User: An aspartate sits on a loop beside a largely helical patch of a 4-oxalocrotonate tautomerase-like domain-containing protein from Burkholderiaceae. What does an antibody Fv need at this site?

The target is: MPTLEVYLPQGHADDRKASLIQGLTQATVDAIGAPAESVRILLSELPATNIGLGGKLTPAGLPVIIAILIAGRTDAQKEALIAALSETSVAVLDVPLQATRVIIKDIPNTSFGLGGQTARALGR

The starting Fv is: VH: QVQLVQSGAEVKKPGASVKVSCKASGYTSTIRIINWVRQAPRQGLEWMGMIDRNIGVTRYAQKFKDRVTMTRDTSTSTVYMELSSLRSEDTAVYYCARLAPPDLKHGWGSYWGQGTLVTVSS VL: DIVMTQTPLSLSVTPGQPASISCRSSESLDHPDYEPGVYWYLHKPGQPPQLLIYLVSNRASGVPDRFSGSGSGTDFTLKISRVEAEDVGVYYCMQQDGTLYTFGGGTKVEIK

Co-folded model of the target and the binder:
Amino acid sequence: MPTLEVYLPQGHADDRKASLIQGLTQATVDAIGAPAESVRILLSELPATNIGLGGKLTPAGLPVIIAILIAGRTDAQKEALIAALSETSVAVLDVPLQATRVIIKDIPNTSFGLGGQTARALGR
Amino acid sequence: QVQLVQSGAEVKKPGASVKVSCKASGYTSTIRIINWVRQAPRQGLEWMGMIDRNIGVTRYAQKFKDRVTMTRDTSTSTVYMELSSLRSEDTAVYYCARLAPPDLKHGWGSYWGQGTLVTVSS
Amino acid sequence: DIVMTQTPLSLSVTPGQPASISCRSSESLDHPDYEPGVYWYLHKPGQPPQLLIYLVSNRASGVPDRFSGSGSGTDFTLKISRVEAEDVGVYYCMQQDGTLYTFGGGTKVEIK
């Protein structure tokens, strides 16, 4: 049930974006054991005029990945996830590793809705 | 703990090709990029290229781009490096390795295969 | 491709004395908001290369604090404050920028 919001600069070819989705899905499966079909990825492409860092417009502020997880994963799993998502971004996007940003948001199972019901109501 | 285990030594004639394998074993969930690095006798380390072992994306050093092909088999956790049109100066130990982060702060360290000696002799 | 030029080619050091190794890139490795992708490896005979320093100045786990890295732009330095017998080997700088990796030519460090 992980949801990844992925922000990247405009200009990547469709095949590269498809490889990114495939790679980030597999990275999530490997790091935290989520079923592949449960991993949702949303790519948002931003023009350079929509990317700011330090008060200046620059594409250097991306990629940013926000990984939204139902709480309960260990610190080791989260470290593995950050590492795997970051290295996948390097391989697919040809960005320096230190340019990658991964933010993990743990949410309670009462704050995730599926089909109108909370994850807790559905058996967590 | 992760191991990178490479195929055995090979002797080749000039003009032939060689294909070296590198199998990842152990806890491999954090290993994505595998690099190939060689060391000729009395020379330094030379980067040849990289492959992402899950999705197959590659990048080759300019020196080798016309002669090297890197592939992977996800079902066996194995990557391959094939070098064609071999010359005597290609005699070297060839390593697969995980270079650079993200293993720096998790106690993983960088991982190197044991090396594969390829001898090119007429 | 980026070229990394490493000097000196070799060092012969009295035990307990400092050592300094320089690495120069063919183009600036500076980035607007993050450290350059510069790494230092030690290759001892019969062992795989060992990571010492990552991202210019950060020591890898288990590396003694007598090792330090610094630099910016095109100029990067590894220093050993007091060389010990176990520090013998060939030191390599390496840069990583995206999917491109480049090693320096190496510096052999010996005890005299």

Expert: The structures and every change in binding here are predictions, not measurements. HC and LC mark the binder's heavy and light chains, each numbered sequentially. That aspartate, target Asp94, forms a salt bridge with HC Arg59 and hydrogen bonds with LC Thr99. On the helices, target Asp30 pairs with HC Arg32, and target Glu87 with HC Arg98.

User: HC Ser29 rests against target Asp30. What does S29H do?

Expert: The design is expected to bind about as well as the start, which remains the incumbent. Histidine keeps the same contact, apparently gaining nothing from its ring.

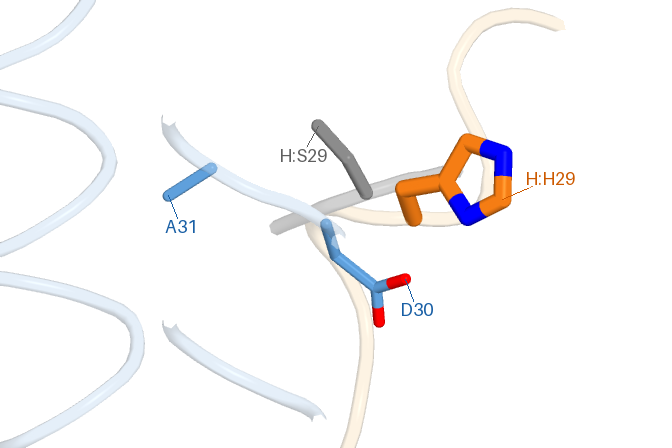
HC S29H beside target Asp30 and Ala31, with the old side chain gray, the new one orange and target residues blue. Each close-up shows one of several predicted models, with close polar atoms joined by dashes; the discussion ignores those that don't recur across predictions.

User: And S29F, at that same HC serine?

Expert: Again, no real change in binding is expected. Phenylalanine has no lasting target contact, while elsewhere HC Arg59 gains a hydrogen bond to the backbone of target Ala91 but nears the like-charged target Arg16. Gains and losses may cancel.

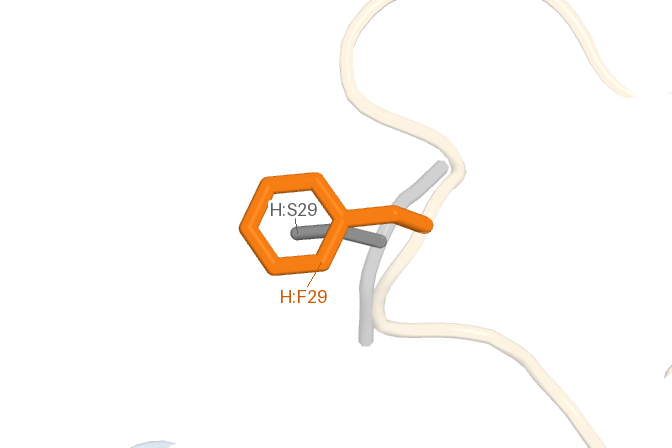
HC S29F, with the old binder laid onto the new pose and no target residue near enough to draw.

User: HC Ile55 lies against target Gln22 and Val92. How does I55N fare?

Expert: This design is expected to be a far weaker binder. It yields no reliable pose, so its contacts are unknown. A polar amide may be a poor substitute for hydrocarbon beside the target's valine.

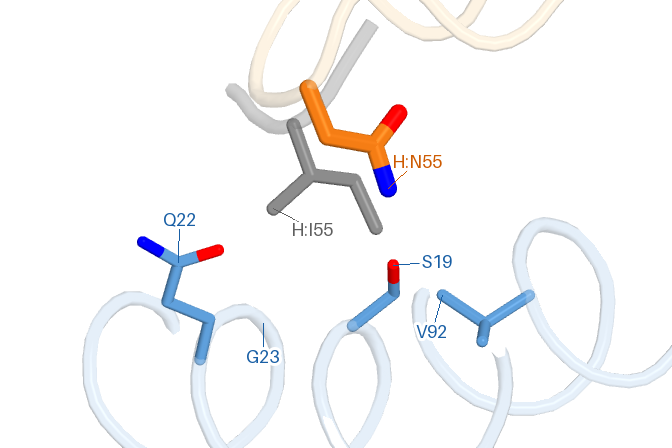
HC I55N with target Ser19, Gln22, Gly23 and Val92.

User: LC Thr99 touches target Ala91 and makes two hydrogen bonds to target Asp94, one involving backbone. What about T99M?

Expert: A much weaker binder is expected, with no dependable placement on the target. Methionine is longer and lacks threonine's hydroxyl, so it probably cannot preserve that bonding.

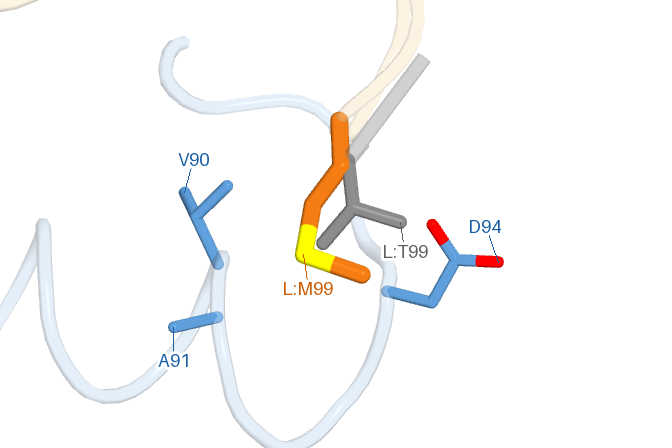
LC T99M with target Val90, Ala91 and Asp94.

User: HC Pro102, in CDR-H3, only grazes target Ala83 and Leu97. What follows from P102V?

Expert: Predicted binding stays level. Valine settles more fully against both nonpolar residues, but that extra contact seems to be worth little.

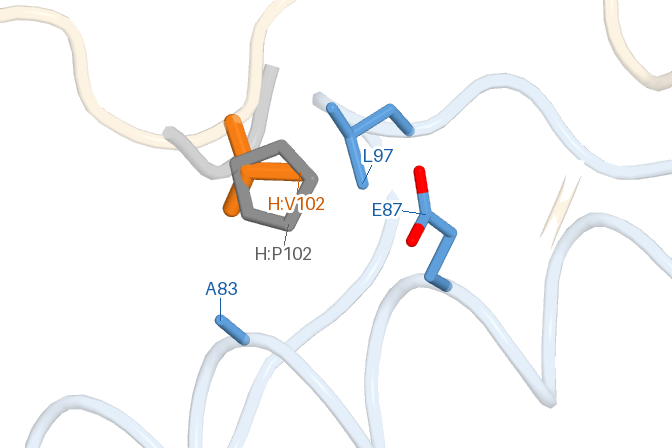
HC P102V with target Ala83, Glu87 and Leu97.

User: LC Asp97 lies just within reach of target Asp94 and Pro96. What does the mutation D97N do?

Expert: It is expected to leave binding much as it is. Asparagine remains equally peripheral, which may be why removing a negative charge near the target's aspartate hardly matters.

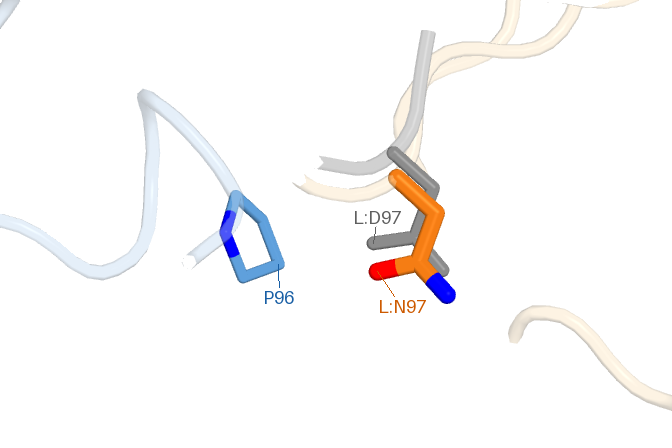
LC D97N with target Pro96.

User: LC Tyr34 lies across target Pro96, Gln98 and Ala99. And Y34F?

Expert: This one is expected to be a comparable binder, so the start is still the incumbent. Phenylalanine keeps those contacts, suggesting that the hydroxyl is dispensable.

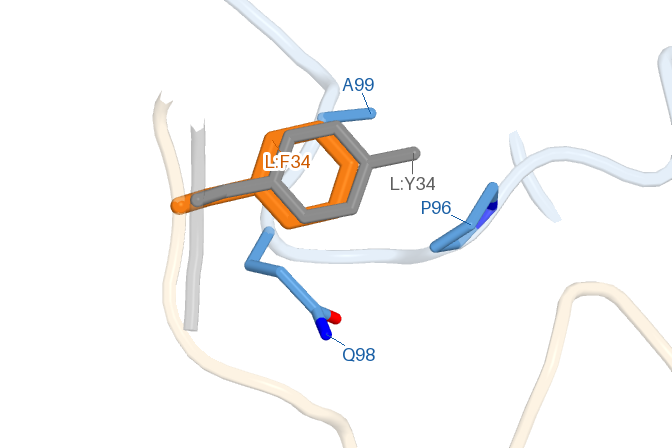
LC Y34F with target Pro96, Gln98 and Ala99.

User: Back at HC Ile55, next to target Gln22 and Val92, what about I55V?

Expert: The design is expected to be a stronger binder and becomes the incumbent. Valine keeps target Gln22 and lets go of target Val92, while HC Ile33 gains a backbone hydrogen bond to target Glu87. A smaller side chain that stays nonpolar, unlike asparagine, may let the heavy chain seat better.

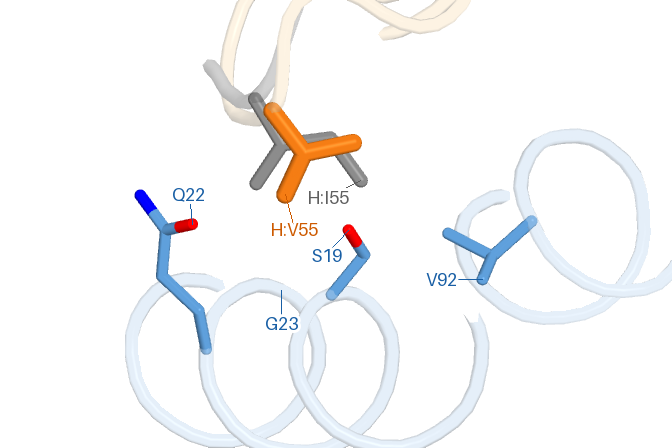
HC I55V with target Ser19, Gln22, Gly23 and Val92.

User: In this incumbent, LC Thr99 touches target Ala91 and Asp94, with both hydrogen bonds intact. How does T99Y compare?

Expert: It is expected to be a far weaker binder. Tyrosine still meets target Asp94 and keeps the backbone bond, but loses the other hydrogen bond and the contact with target Ala91. Its hydroxyl probably sits too far out to stand in for threonine's.

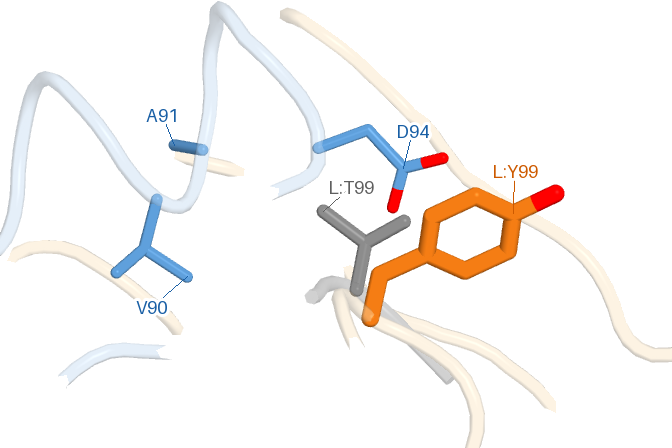
LC T99Y with target Val90, Ala91 and Asp94.

User: HC Arg53, in CDR-H2, has no consistent contact with the target. What happens with R53L?

Expert: A stronger binder is expected, so R53L joins I55V in the incumbent. Leucine makes no lasting contact either. Nearby, HC Thr30 reaches target Ala84, HC Arg32 hydrogen-bonds to target Thr88, and HC Asn54 to the backbone of target Gly23. The effect seems indirect, perhaps through loop shape.

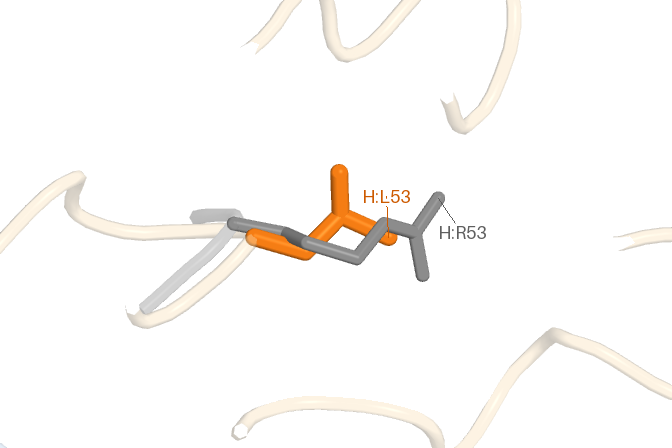
HC R53L, with no target residue near enough to draw.

User: Its neighbour HC Asp52 sits against target Ala91. What about D52E?

Expert: This design is expected to be a stronger binder, and the mutation is carried forward. Glutamate offers the same charge with a longer reach and still touches target Ala91. The hydrogen bonds just gained to target Thr88 and Gly23 disappear, so the contacts do not explain the improvement.

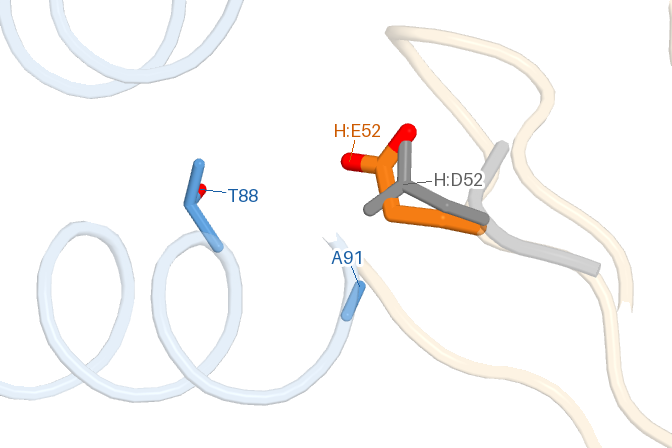
HC D52E with target Thr88 and Ala91.

User: HC Pro101 now just brushes target Leu97. What does P101F do?

Expert: Binding is expected to match the incumbent's, and proline stays. Phenylalanine finds no stable partner. HC Leu104 and Trp108 reach target Glu79 and Leu97 respectively, while HC Pro102 leaves target Ala83 and Glu87, which looks like an even trade within CDR-H3.

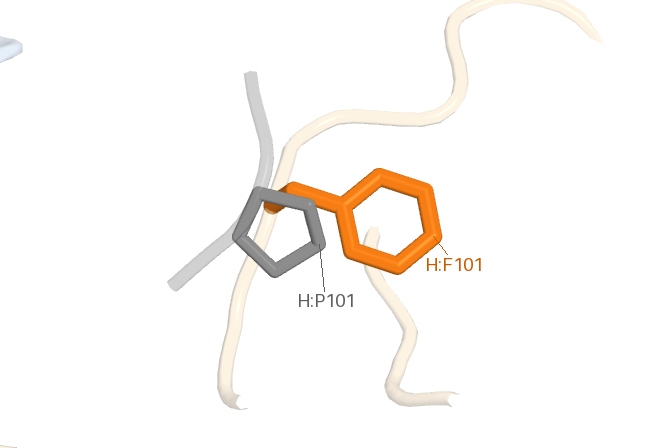
HC P101F, with no target residue within drawing range.

User: HC Ser29 still contacts target Asp30. How does S29F fare in the present incumbent?

Expert: Here it is expected to give a weaker binder. Phenylalanine only skims target Asp30 and Ala84. The same mutation is neutral in the starting design, so the cost of loosening serine's contact may depend on whether the surrounding interface compensates.

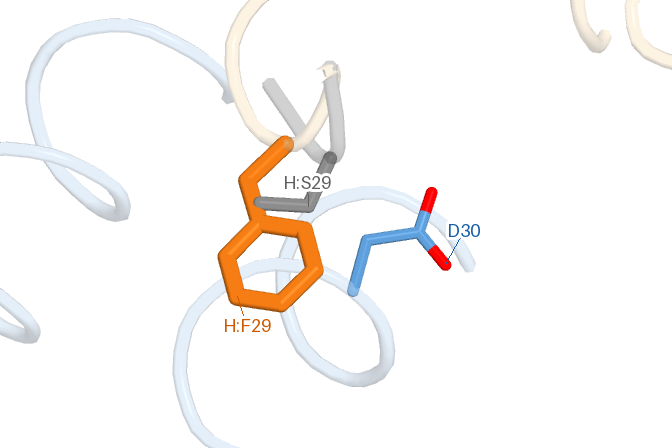
HC S29F with target Asp30.

User: LC Gly37, in CDR-L1, scarcely reaches target Gln98. What about G37R?

Expert: That design is expected to be a much weaker binder. Arginine presses against target Leu97 and Gln98, but LC Glu35 loses its backbone hydrogen bond to the latter. HC Thr30 and Ile33 also lose target Ala80 and Val90 respectively, suggesting that the long, positive side chain shifts the whole Fv.

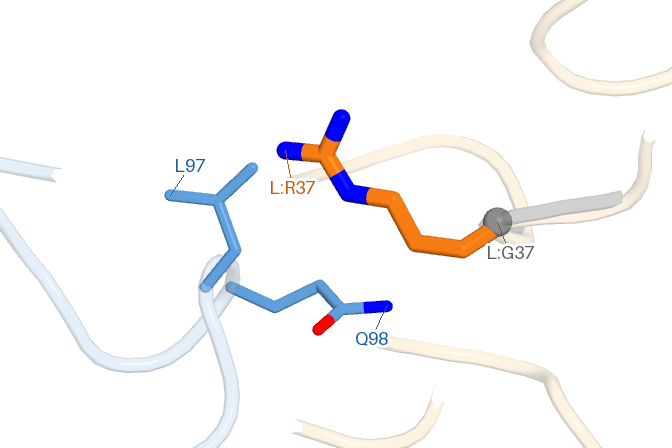
LC G37R with target Leu97 and Gln98, the old binder laid onto the new pose.

User: And G37E, at the same LC glycine?

Expert: Neither a stronger nor a weaker binder is expected, and the incumbent stands. Glutamate contacts target Pro96, Leu97 and Gln98 and hydrogen-bonds to the backbone of the latter two. That may repay the LC Glu35 bond, which is lost again, so added bulk alone seems not to explain arginine's result.

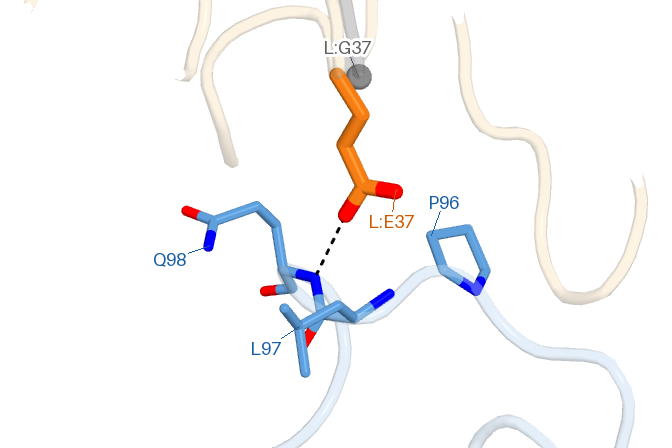
LC G37E with target Pro96, Leu97 and Gln98.

User: LC Thr99 still touches target Ala91 and bonds to target Asp94. What does T99L do?

Expert: A far weaker binder is expected. Leucine contacts target Val90, Ala91 and Asp94 and keeps the backbone bond, but the other hydrogen bond is gone. Taken with methionine and tyrosine, this suggests that wider packing cannot replace a small side chain with a well-placed hydroxyl.

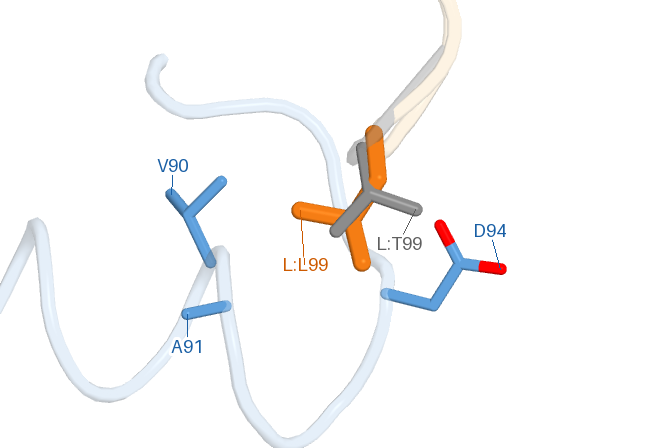
LC T99L with target Val90, Ala91 and Asp94.

User: Which design ranks highest overall?

Expert: The one combining HC I55V, R53L and D52E, which is expected to be a far stronger binder than the start and has a confidently modelled interface.

Its sequence is: VH: QVQLVQSGAEVKKPGASVKVSCKASGYTSTIRIINWVRQAPRQGLEWMGMIELNVGVTRYAQKFKDRVTMTRDTSTSTVYMELSSLRSEDTAVYYCARLAPPDLKHGWGSYWGQGTLVTVSS VL: DIVMTQTPLSLSVTPGQPASISCRSSESLDHPDYEPGVYWYLHKPGQPPQLLIYLVSNRASGVPDRFSGSGSGTDFTLKISRVEAEDVGVYYCMQQDGTLYTFGGGTKVEIK

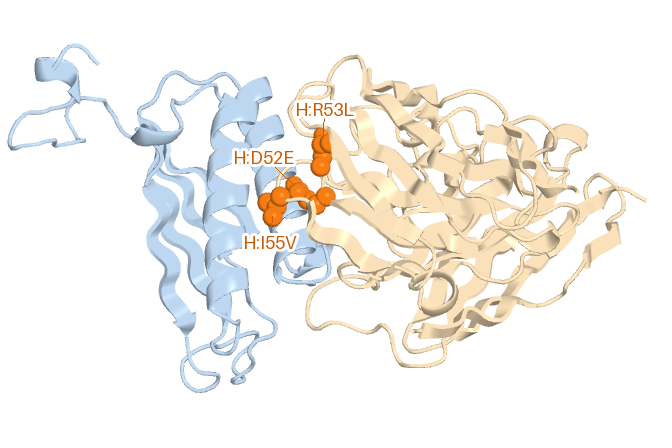
The whole final complex, target pale blue and binder pale orange, with the side chains that differ from the start as orange spheres.

User: So what does this target want from a binder?

Expert: The predictions favor polar partners for its acidic residues. The clearest case is threonine at LC 99, hydrogen-bonded to target Asp94. HC Arg32, Arg59 and Arg98 form salt bridges with target Asp30, Asp94 and Glu87 respectively, and nonpolar HC Ile33 covers target Val90 and Ala91, although no mutation tests these four positions.

In CDR-H2, they favor glutamate at HC 52 against target Ala91, leucine over arginine at HC 53, and a small nonpolar valine at HC 55, which ends up against target Ser19. Either tyrosine or phenylalanine serves at LC 34, beside target Gln98 and Ala99, and the mutations at HC 101 and 102 offer no predicted advantage over proline.

They disfavor bulky replacements for LC Thr99, asparagine at HC 55, arginine at LC 37 and, alongside the three CDR-H2 mutations, phenylalanine at HC 29.